Interviewer: What surface does the binder cover?

Designer: A largely helical face of a core-binding (CB) domain-containing protein from Eubacteriales, rich in aromatic and other hydrophobic side chains, with polar ones among them. The 93-residue minibinder lays its fourth helix across that face, flanked by its first and third. Every structure and binding effect discussed here is computed, not measured.

Interviewer: The target sequence is: MRVETVTTPDGKTRYMLVGSDSEPVLPVMRFIKFKDNSGAARNSLRAYCQHLKLFFEFLEQEELDYRKINIDDMADFMRWLQNPTGI

The starting binder is: DERRRFRDLFERLLDYVAEIAADRGDEEVARALRRVRRELSRLDVDRLSPDELDAFLAERERRFVRLVRRRGSRIYRRIIRAIFAMMAFQAIL

Predicted complex (target, then binder):
């Protein structure tokens, strides 16, 4: 996955999470839109996009559904964040 | 519906991260995480609008980011920010 920078027609910088299939990760984009509409700063939108990229990469690797995660999955996620095992 | 389930998950997660902070001797961060956990357990998540729940989480995240910056740990900052991003995402969707 990658975070892409986009420029809106009125010159604003915004961010999009794109999957390996080059399609937007729609649940994340709905959340980012919610945060944007709530007045979140640009740097906050970028940070959310970047950290949710990590979360969705973990979900994809472990074949997990974000709606069904449990505490053991979250412990694994935290360990994954610390562990550069992807060679 | 799913809000209560995710709140229970977030309480456990906050406890887990507080124990990590305490194990590293970072008692200020550990206490702050336990405070958020207590505030979350008292919150009636079914009565809040999505905007109100988001504001609750965003305020606590900002406070923690400032606190963790004083400690200088990049792993700590990454974990805290990822957890709050995930909690906000789950709470809204």
């Amino acid at each position: 996955m990658r975070v892409e920078t986009v420029t809106t027609p009125d010159g604003k910088t915004r961010y999009m999470l794109v999957g390996s299939d080059s399609e937007p990760v729609l649940p994340v984009m709905r959340f980012i839109k919610f945060k944007d509409n709530s007045g979140a700063a640009r740097n906050s939108l970028r940070a959310y996009c970047q950290h949710l990229k990590l979360f969705f990469e973990f979900l994809e690797q472990e074949e997990l559904d974000y709606r069904k995660i449990n505490i053991d999955d979250m412990a694994d996620f935290m360990r994954w964040l610390q562990n550069p095992t992807g060679i | 519906d799913e809000r209560r389930r995710f709140r229970d998950l977030f309480e456990r997660l906050l406890d887990y991260v507080a124990e990590i902070a305490a194990d590293r001797g970072d008692e200020e961060v550990a206490r702050a995480l336990r405070r958020v956990r207590r505030e979350l357990s008292r919150l009636d998540v079914d009565r809040l609008s999505p905007d109100e729940l988001d504001a609750f989480l965003a305020e606590r995240e900002r406070r923690f980011v400032r606190l963790v910056r004083r400690r200088g740990s990049r792993i700590y900052r990454r974990i805290i920010r990822a957890i709050f991003a995930m909690m906000a995402f789950q709470a809204i969707l």

What does the swap A82F, in the binder's fourth helix, do?

Designer: The mutant is predicted to bind far more weakly than the start. Binder Ala82 sits against target His51 and Phe77. Phenylalanine also reaches target Phe55 and Leu81, but binder Arg78, Ala85 and Phe89 all lose some contact. The ring probably takes too much room, unsettling the rest of the helix.

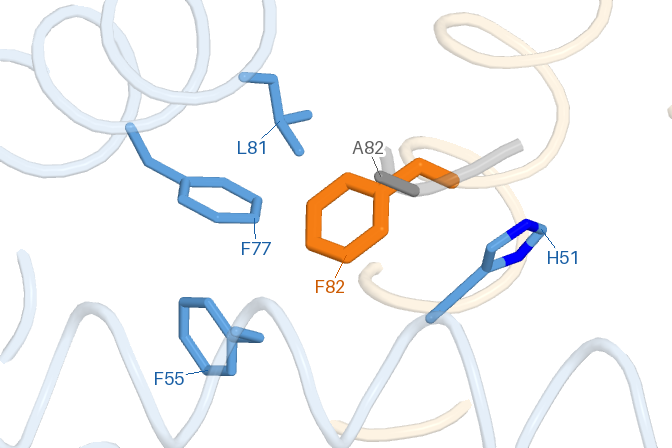
A82F beside target His51, Phe55, Phe77 and Leu81, with the old side chain gray, the new one orange and target residues blue. Dashes in these pictures mark polar contacts in a single prediction; the discussion ignores those that don't recur across predictions.

Interviewer: What about E61D, in the third helix?

Designer: Predicted binding is about the same, so the start remains the running best. Binder Glu61 hydrogen-bonds to target Tyr48, whereas aspartate, a carbon shorter, only grazes it. That suggests the bond contributes little.

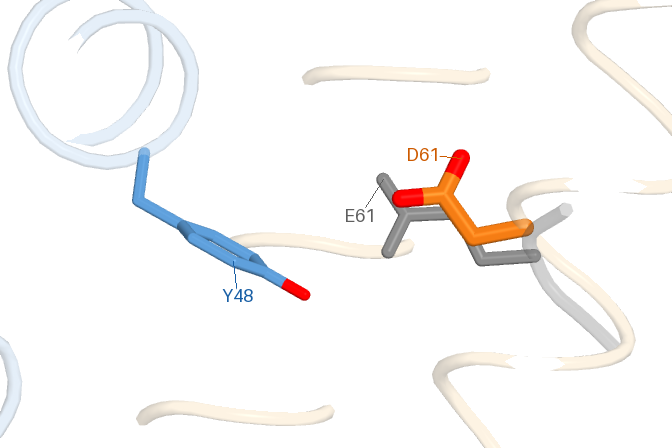
E61D beside target Tyr48.

Interviewer: And D51F+E61M+R78A?

Designer: This mutant is predicted to bind more weakly. The binder's new Phe51 rests on target Phe34 and Ser38, and binder Met61 lies against target Tyr48 without the old hydrogen bond. Trimming binder Arg78 removes its packing on target Leu54 and Leu81 and its bond to the Leu81 backbone. The added hydrophobic surface apparently fails to compensate, though no single swap can be blamed.

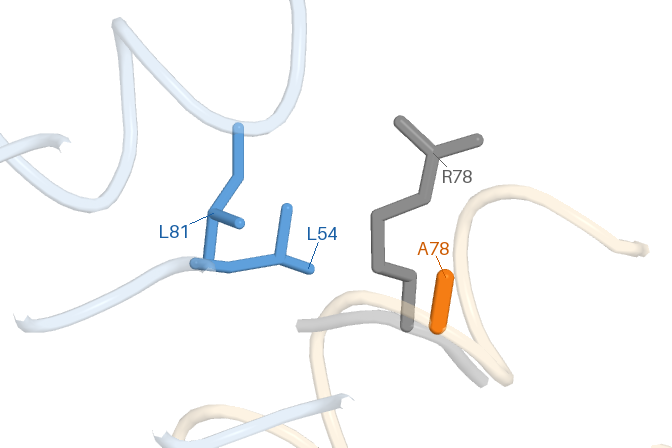
R78A with target Leu54 and Leu81.

Interviewer: How does I79Q fare, in the fourth helix?

Designer: It leaves predicted binding essentially unchanged. Binder Ile79 touches target Gln82; glutamine instead lies against target Met78 and Leu81 and hydrogen-bonds to the Met78 backbone. It looks like an even trade, and the swap is not kept.

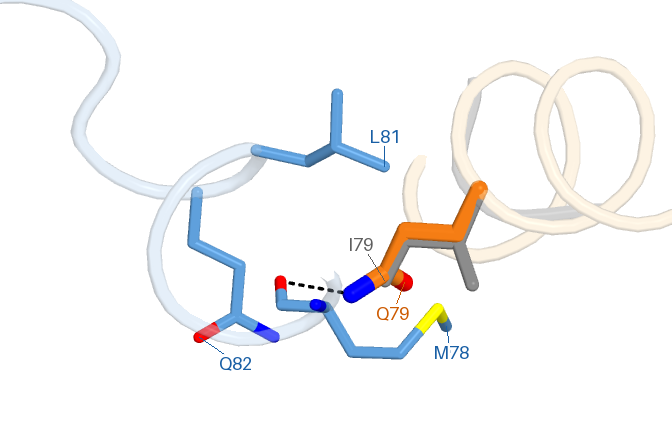
I79Q near target Met78, Leu81 and Gln82.

Interviewer: What happens with L9A+A85L+I92L?

Designer: It is predicted to bind far more weakly, and its placement is too uncertain to describe new contacts. In the start, binder Leu9 covers target Ile69, Asn70, Ile71 and Met74; binder Ala85 meets target Tyr48 and Leu52; and binder Ile92 meets target Phe31 and Phe34. The swaps shrink, enlarge and reshape those side chains respectively. Which matters most is unresolved.

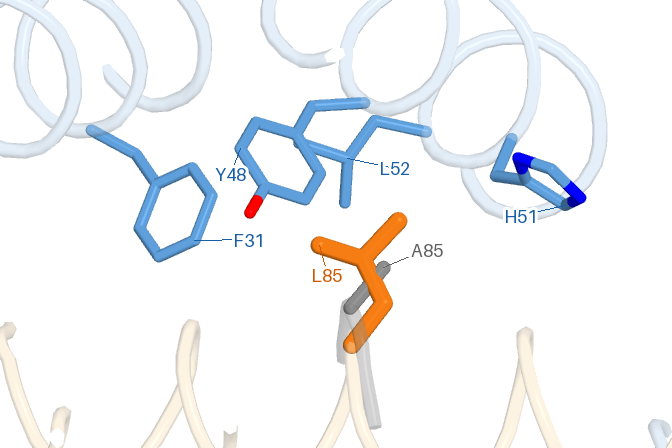
A85L among target Phe31, Tyr48, His51 and Leu52.

Interviewer: What if only that first-helix leucine changes, as L9H?

Designer: Predicted binding is level with the start. Histidine keeps target Asn70 and Met74 but lets go of Ile69 and Ile71, as might be expected of a more polar side chain. Shifts elsewhere, including binder Phe89 reaching target Phe55, may offset that loss.

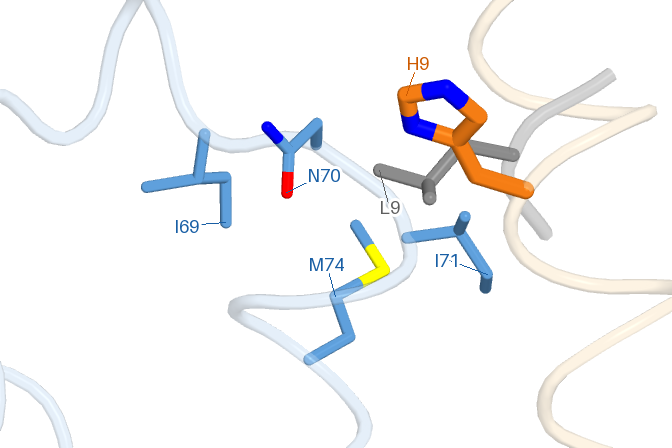
L9H with target Ile69, Asn70, Ile71 and Met74.

Interviewer: Back in the fourth helix, what does A82P do?

Designer: It makes no appreciable difference to predicted binding. Proline keeps the contact with target His51 and exchanges Phe77 for Leu81, while binder Ile83 picks up target Phe77. Proline usually strains a helix, but its compact, nonpolar ring seems to be accommodated in this model.

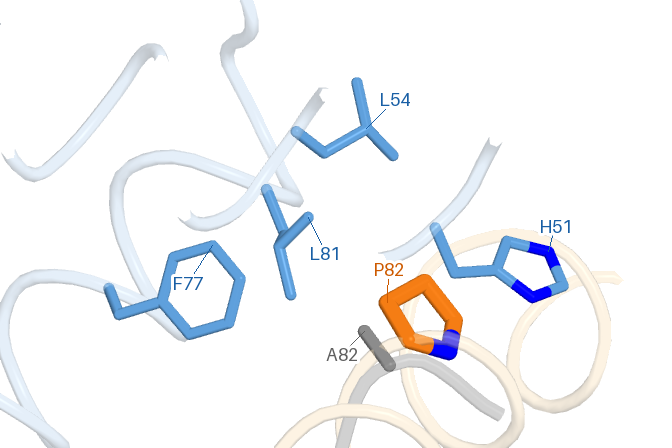
A82P among target His51, Leu54, Phe77 and Leu81.

Interviewer: How about L9M?

Designer: Modelled binding again holds steady. Methionine retains target Asn70, Ile71 and Met74, giving up only Ile69. Together with the histidine mutant, this suggests the patch does not demand leucine's exact shape.

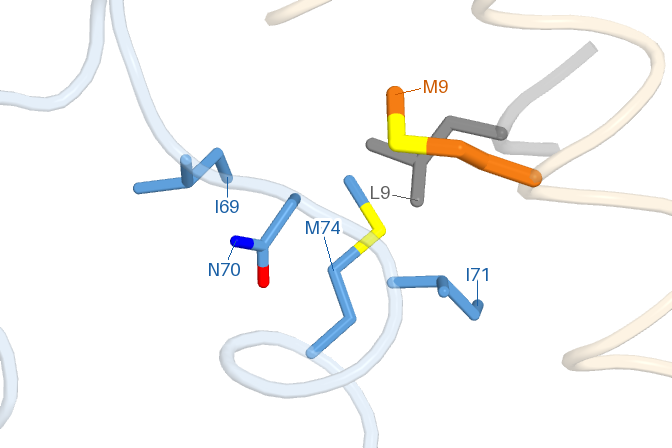
L9M with target Ile69, Asn70, Ile71 and Met74.

Interviewer: And A82N?

Designer: With asparagine, the binder is predicted to bind more weakly, so the start still stands. The side chain hydrogen-bonds to target His51 and touches Leu81 in place of Phe77. Meanwhile binder Glu61, Arg78 and Ala85 lose interactions with target Tyr48, Leu81 and Leu52 respectively. Burying an amide in these rather hydrophobic surroundings may cost more than the new bond repays.

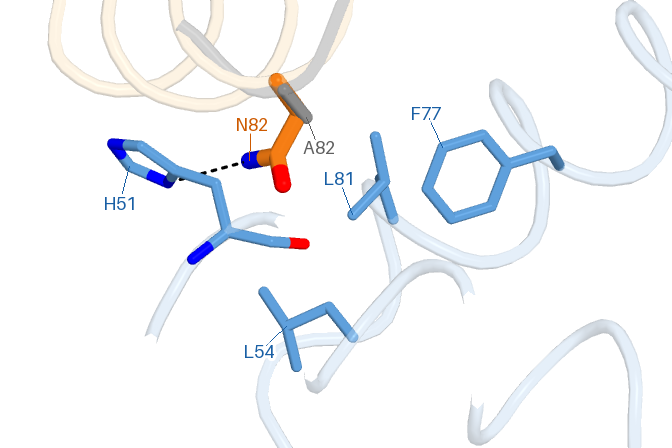
A82N among target His51, Leu54, Phe77 and Leu81.

Interviewer: What comes of A82I+A85T+I92M?

Designer: This mutant is predicted to bind far more tightly and becomes the running best. Binder Ile82 keeps target His51 and Phe77 and adds Leu81. Binder Thr85 keeps target Tyr48 and Leu52 while adding packing and a hydrogen bond to His51. Binder Met92 covers target Phe31 and Phe34, as isoleucine does. Modestly larger side chains plausibly fill spare room around target His51, but the credit belongs to the swaps together. The gain comes despite binder Glu61 and Arg78 losing their hydrogen bonds.

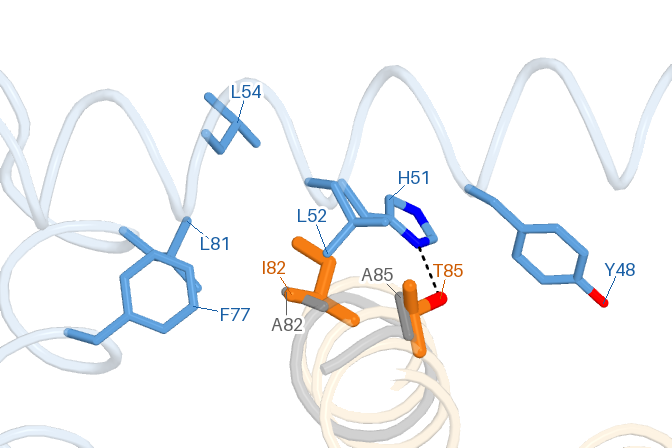
A85T and A82I with target Tyr48, His51, Leu52, Leu54, Phe77 and Leu81.

Interviewer: With those swaps carried forward, what does D54S do in the third helix?

Designer: Predicted binding roughly matches the running best. Binder Asp54 forms a salt bridge with target Lys35; serine substitutes a hydrogen bond and still touches target Phe34. A neutral polar partner seems sufficient for that lysine.

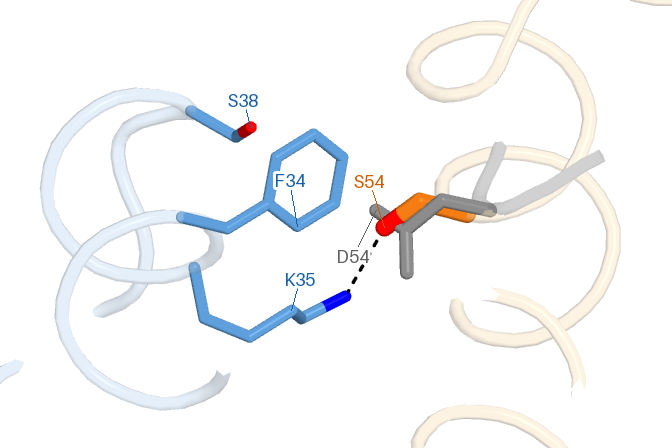
D54S near target Phe34, Lys35 and Ser38.

Interviewer: And R81I+I82L+A88V?

Designer: That combination is predicted to bind far more weakly. Binder Ile81 presses on target His51, which the arginine only skims, and binder Val88 retains alanine's contact with target Phe31. Binder Leu82 keeps target His51 and Leu81 but loses Phe77. Leucine's different branching or the extra bulk at 88 might spoil the fit, but the contacts alone don't explain so large a drop.

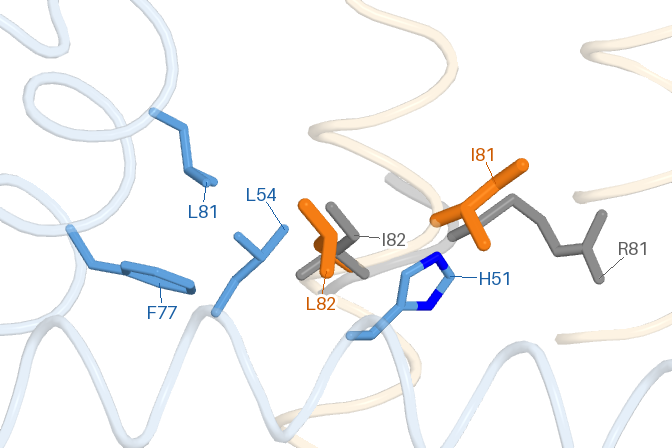
I82L and R81I with target His51, Leu54, Phe77 and Leu81.

Interviewer: What does D51E change?

Designer: Very little in predicted binding. Binder Asp51 hardly reaches target Phe34 and Ser38. The longer glutamate settles against Phe34 with the same charge, but this peripheral contact appears to add nothing useful.

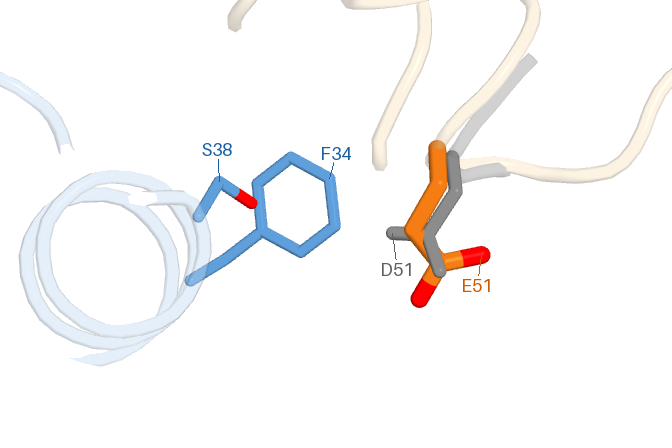
D51E beside target Phe34 and Ser38.

Interviewer: How does R81Q compare?

Designer: It is predicted to bind about as well as the running best. Arginine and glutamine both merely brush target His51, so the positive charge seems dispensable. Binder Ile79 slips off target Gln82 without evident cost.

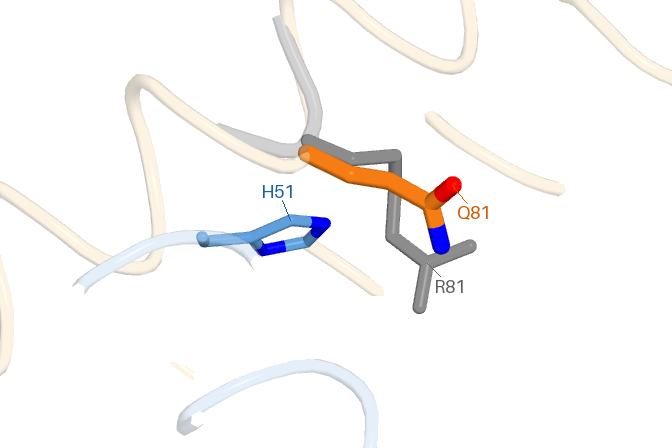
R81Q beside target His51.

Interviewer: What about D54I?

Designer: The mutant is predicted to bind more weakly. Isoleucine still lies against target Phe34 and Lys35, but the salt bridge disappears. Unlike serine, it offers no hydrogen bond in return, which probably leaves the lysine's charged tip without a suitable partner.

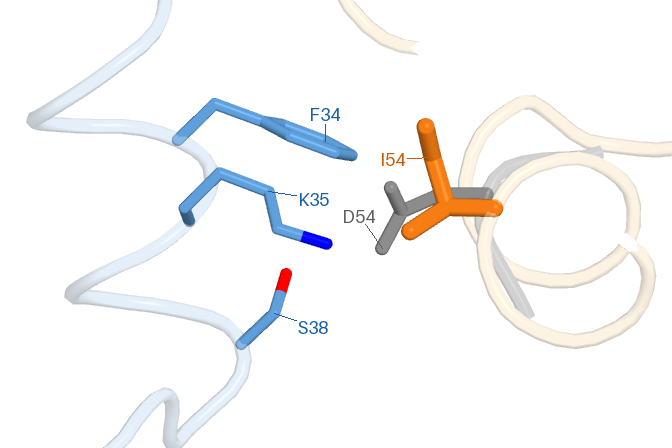
D54I near target Phe34, Lys35 and Ser38.

Interviewer: And R12Y+T85F+M86I?

Designer: Overall, predicted binding stays put, and the swaps are not kept. In the first helix, binder Tyr12 extends beyond arginine's contact with target Ile71 to Met74 and Ala75. Binder Phe85 reaches target Ala47 but gives up Leu52 and the His51 hydrogen bond. Binder Ile86 keeps target Phe55 and Phe77 while losing Leu52 and Met74. Gains and losses may cancel; in this company, at least, position 85 tolerates a large ring.

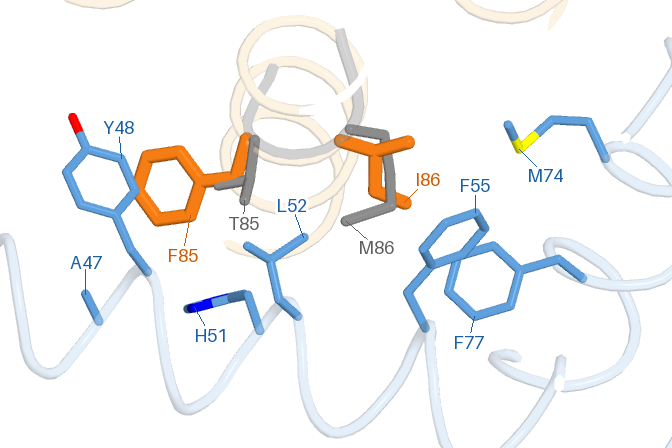
T85F and M86I with target Ala47, Tyr48, His51, Leu52, Phe55, Met74 and Phe77.

Interviewer: What does reversing a charge with R78D do?

Designer: No real change in binding is predicted. In the running best, binder Arg78 already has only a glancing contact with target Leu54 and Leu81, and aspartate makes no lasting contact at all. There is apparently little left to lose there.

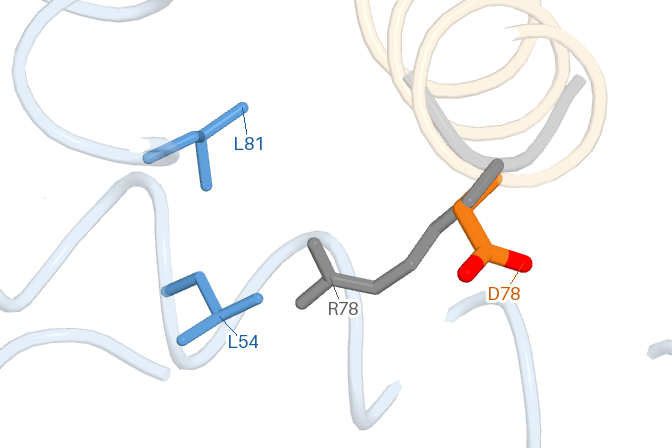
R78D with target Leu54 and Leu81.

Interviewer: How does M86V fare?

Designer: It is predicted to bind more tightly, and the swap joins the running best. Binder Met86 touches target Leu52, Phe55, Met74 and Phe77; valine keeps just Phe55 and Met74. Elsewhere, binder Ile83 gains target Phe77, binder Phe89 gains target Val28, and binder Asp51 hydrogen-bonds to target Ser38, though binder Leu9 loses target Ile71. The shorter side chain may let its neighbours seat better.

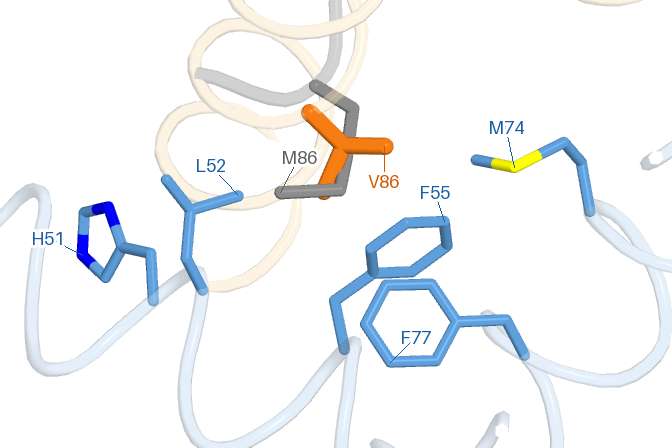
M86V among target His51, Leu52, Phe55, Met74 and Phe77.

Interviewer: From there, what about I79V+I82A+V86A?

Designer: Those smaller side chains give a mutant predicted to bind more weakly. Binder Val79 touches target Met78 instead of Gln82, binder Ala82 keeps isoleucine's partners with less bulk, and binder Ala86 holds target Phe55 but loses Met74. The hydrogen bonds to target His51 and Ser38 also go. Together, the swaps probably leave the interface underfilled.

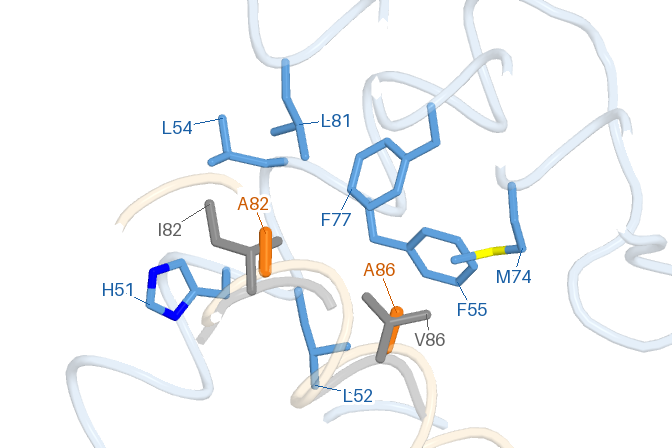
I82A and V86A with target His51, Leu52, Leu54, Phe55, Met74, Phe77 and Leu81.

Interviewer: Which design is best overall?

Designer: The one carrying A82I+A85T+M86V+I92M. It is predicted to bind far more tightly than the start, with a confidently modelled interface. Its sequence is: DERRRFRDLFERLLDYVAEIAADRGDEEVARALRRVRRELSRLDVDRLSPDELDAFLAERERRFVRLVRRRGSRIYRRIIRIIFTVMAFQAML

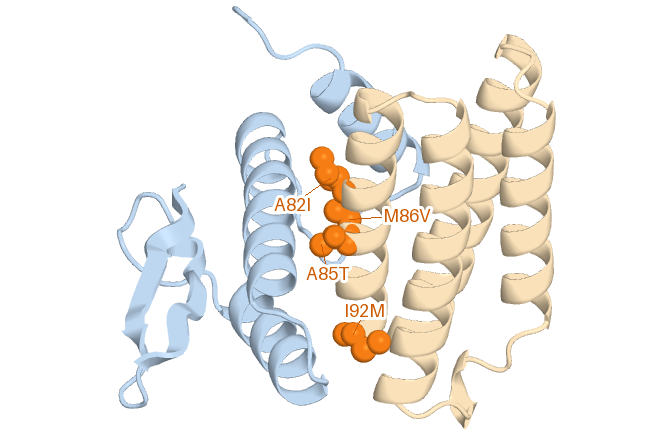
The whole final complex, with the target pale blue, the binder pale orange and side chains that differ from the start as orange spheres.

Interviewer: So what does this target want from a binder?

Designer: The predictions favor a closely fitted, mostly hydrophobic fourth helix. That means valine at 86 against target Phe55 and Met74 and, as a group, isoleucine at 82 against target Phe77 and Leu81, threonine at 85 bonding to target His51, and methionine at 92 over target Phe31 and Phe34. Binder Ile83 and the extensively packed Phe89 also carry the modelled interface, though no mutant tests them.

On the flanks, the predictions favor aspartate or serine at binder position 54 for target Lys35, while binder positions 9, 51, 61, 78, 79 and 81 each tolerate some change. They disfavor a bulky ring or a polar amide at 82, a hydrophobic side chain at 54, and shrinking 79, 82 and 86 together.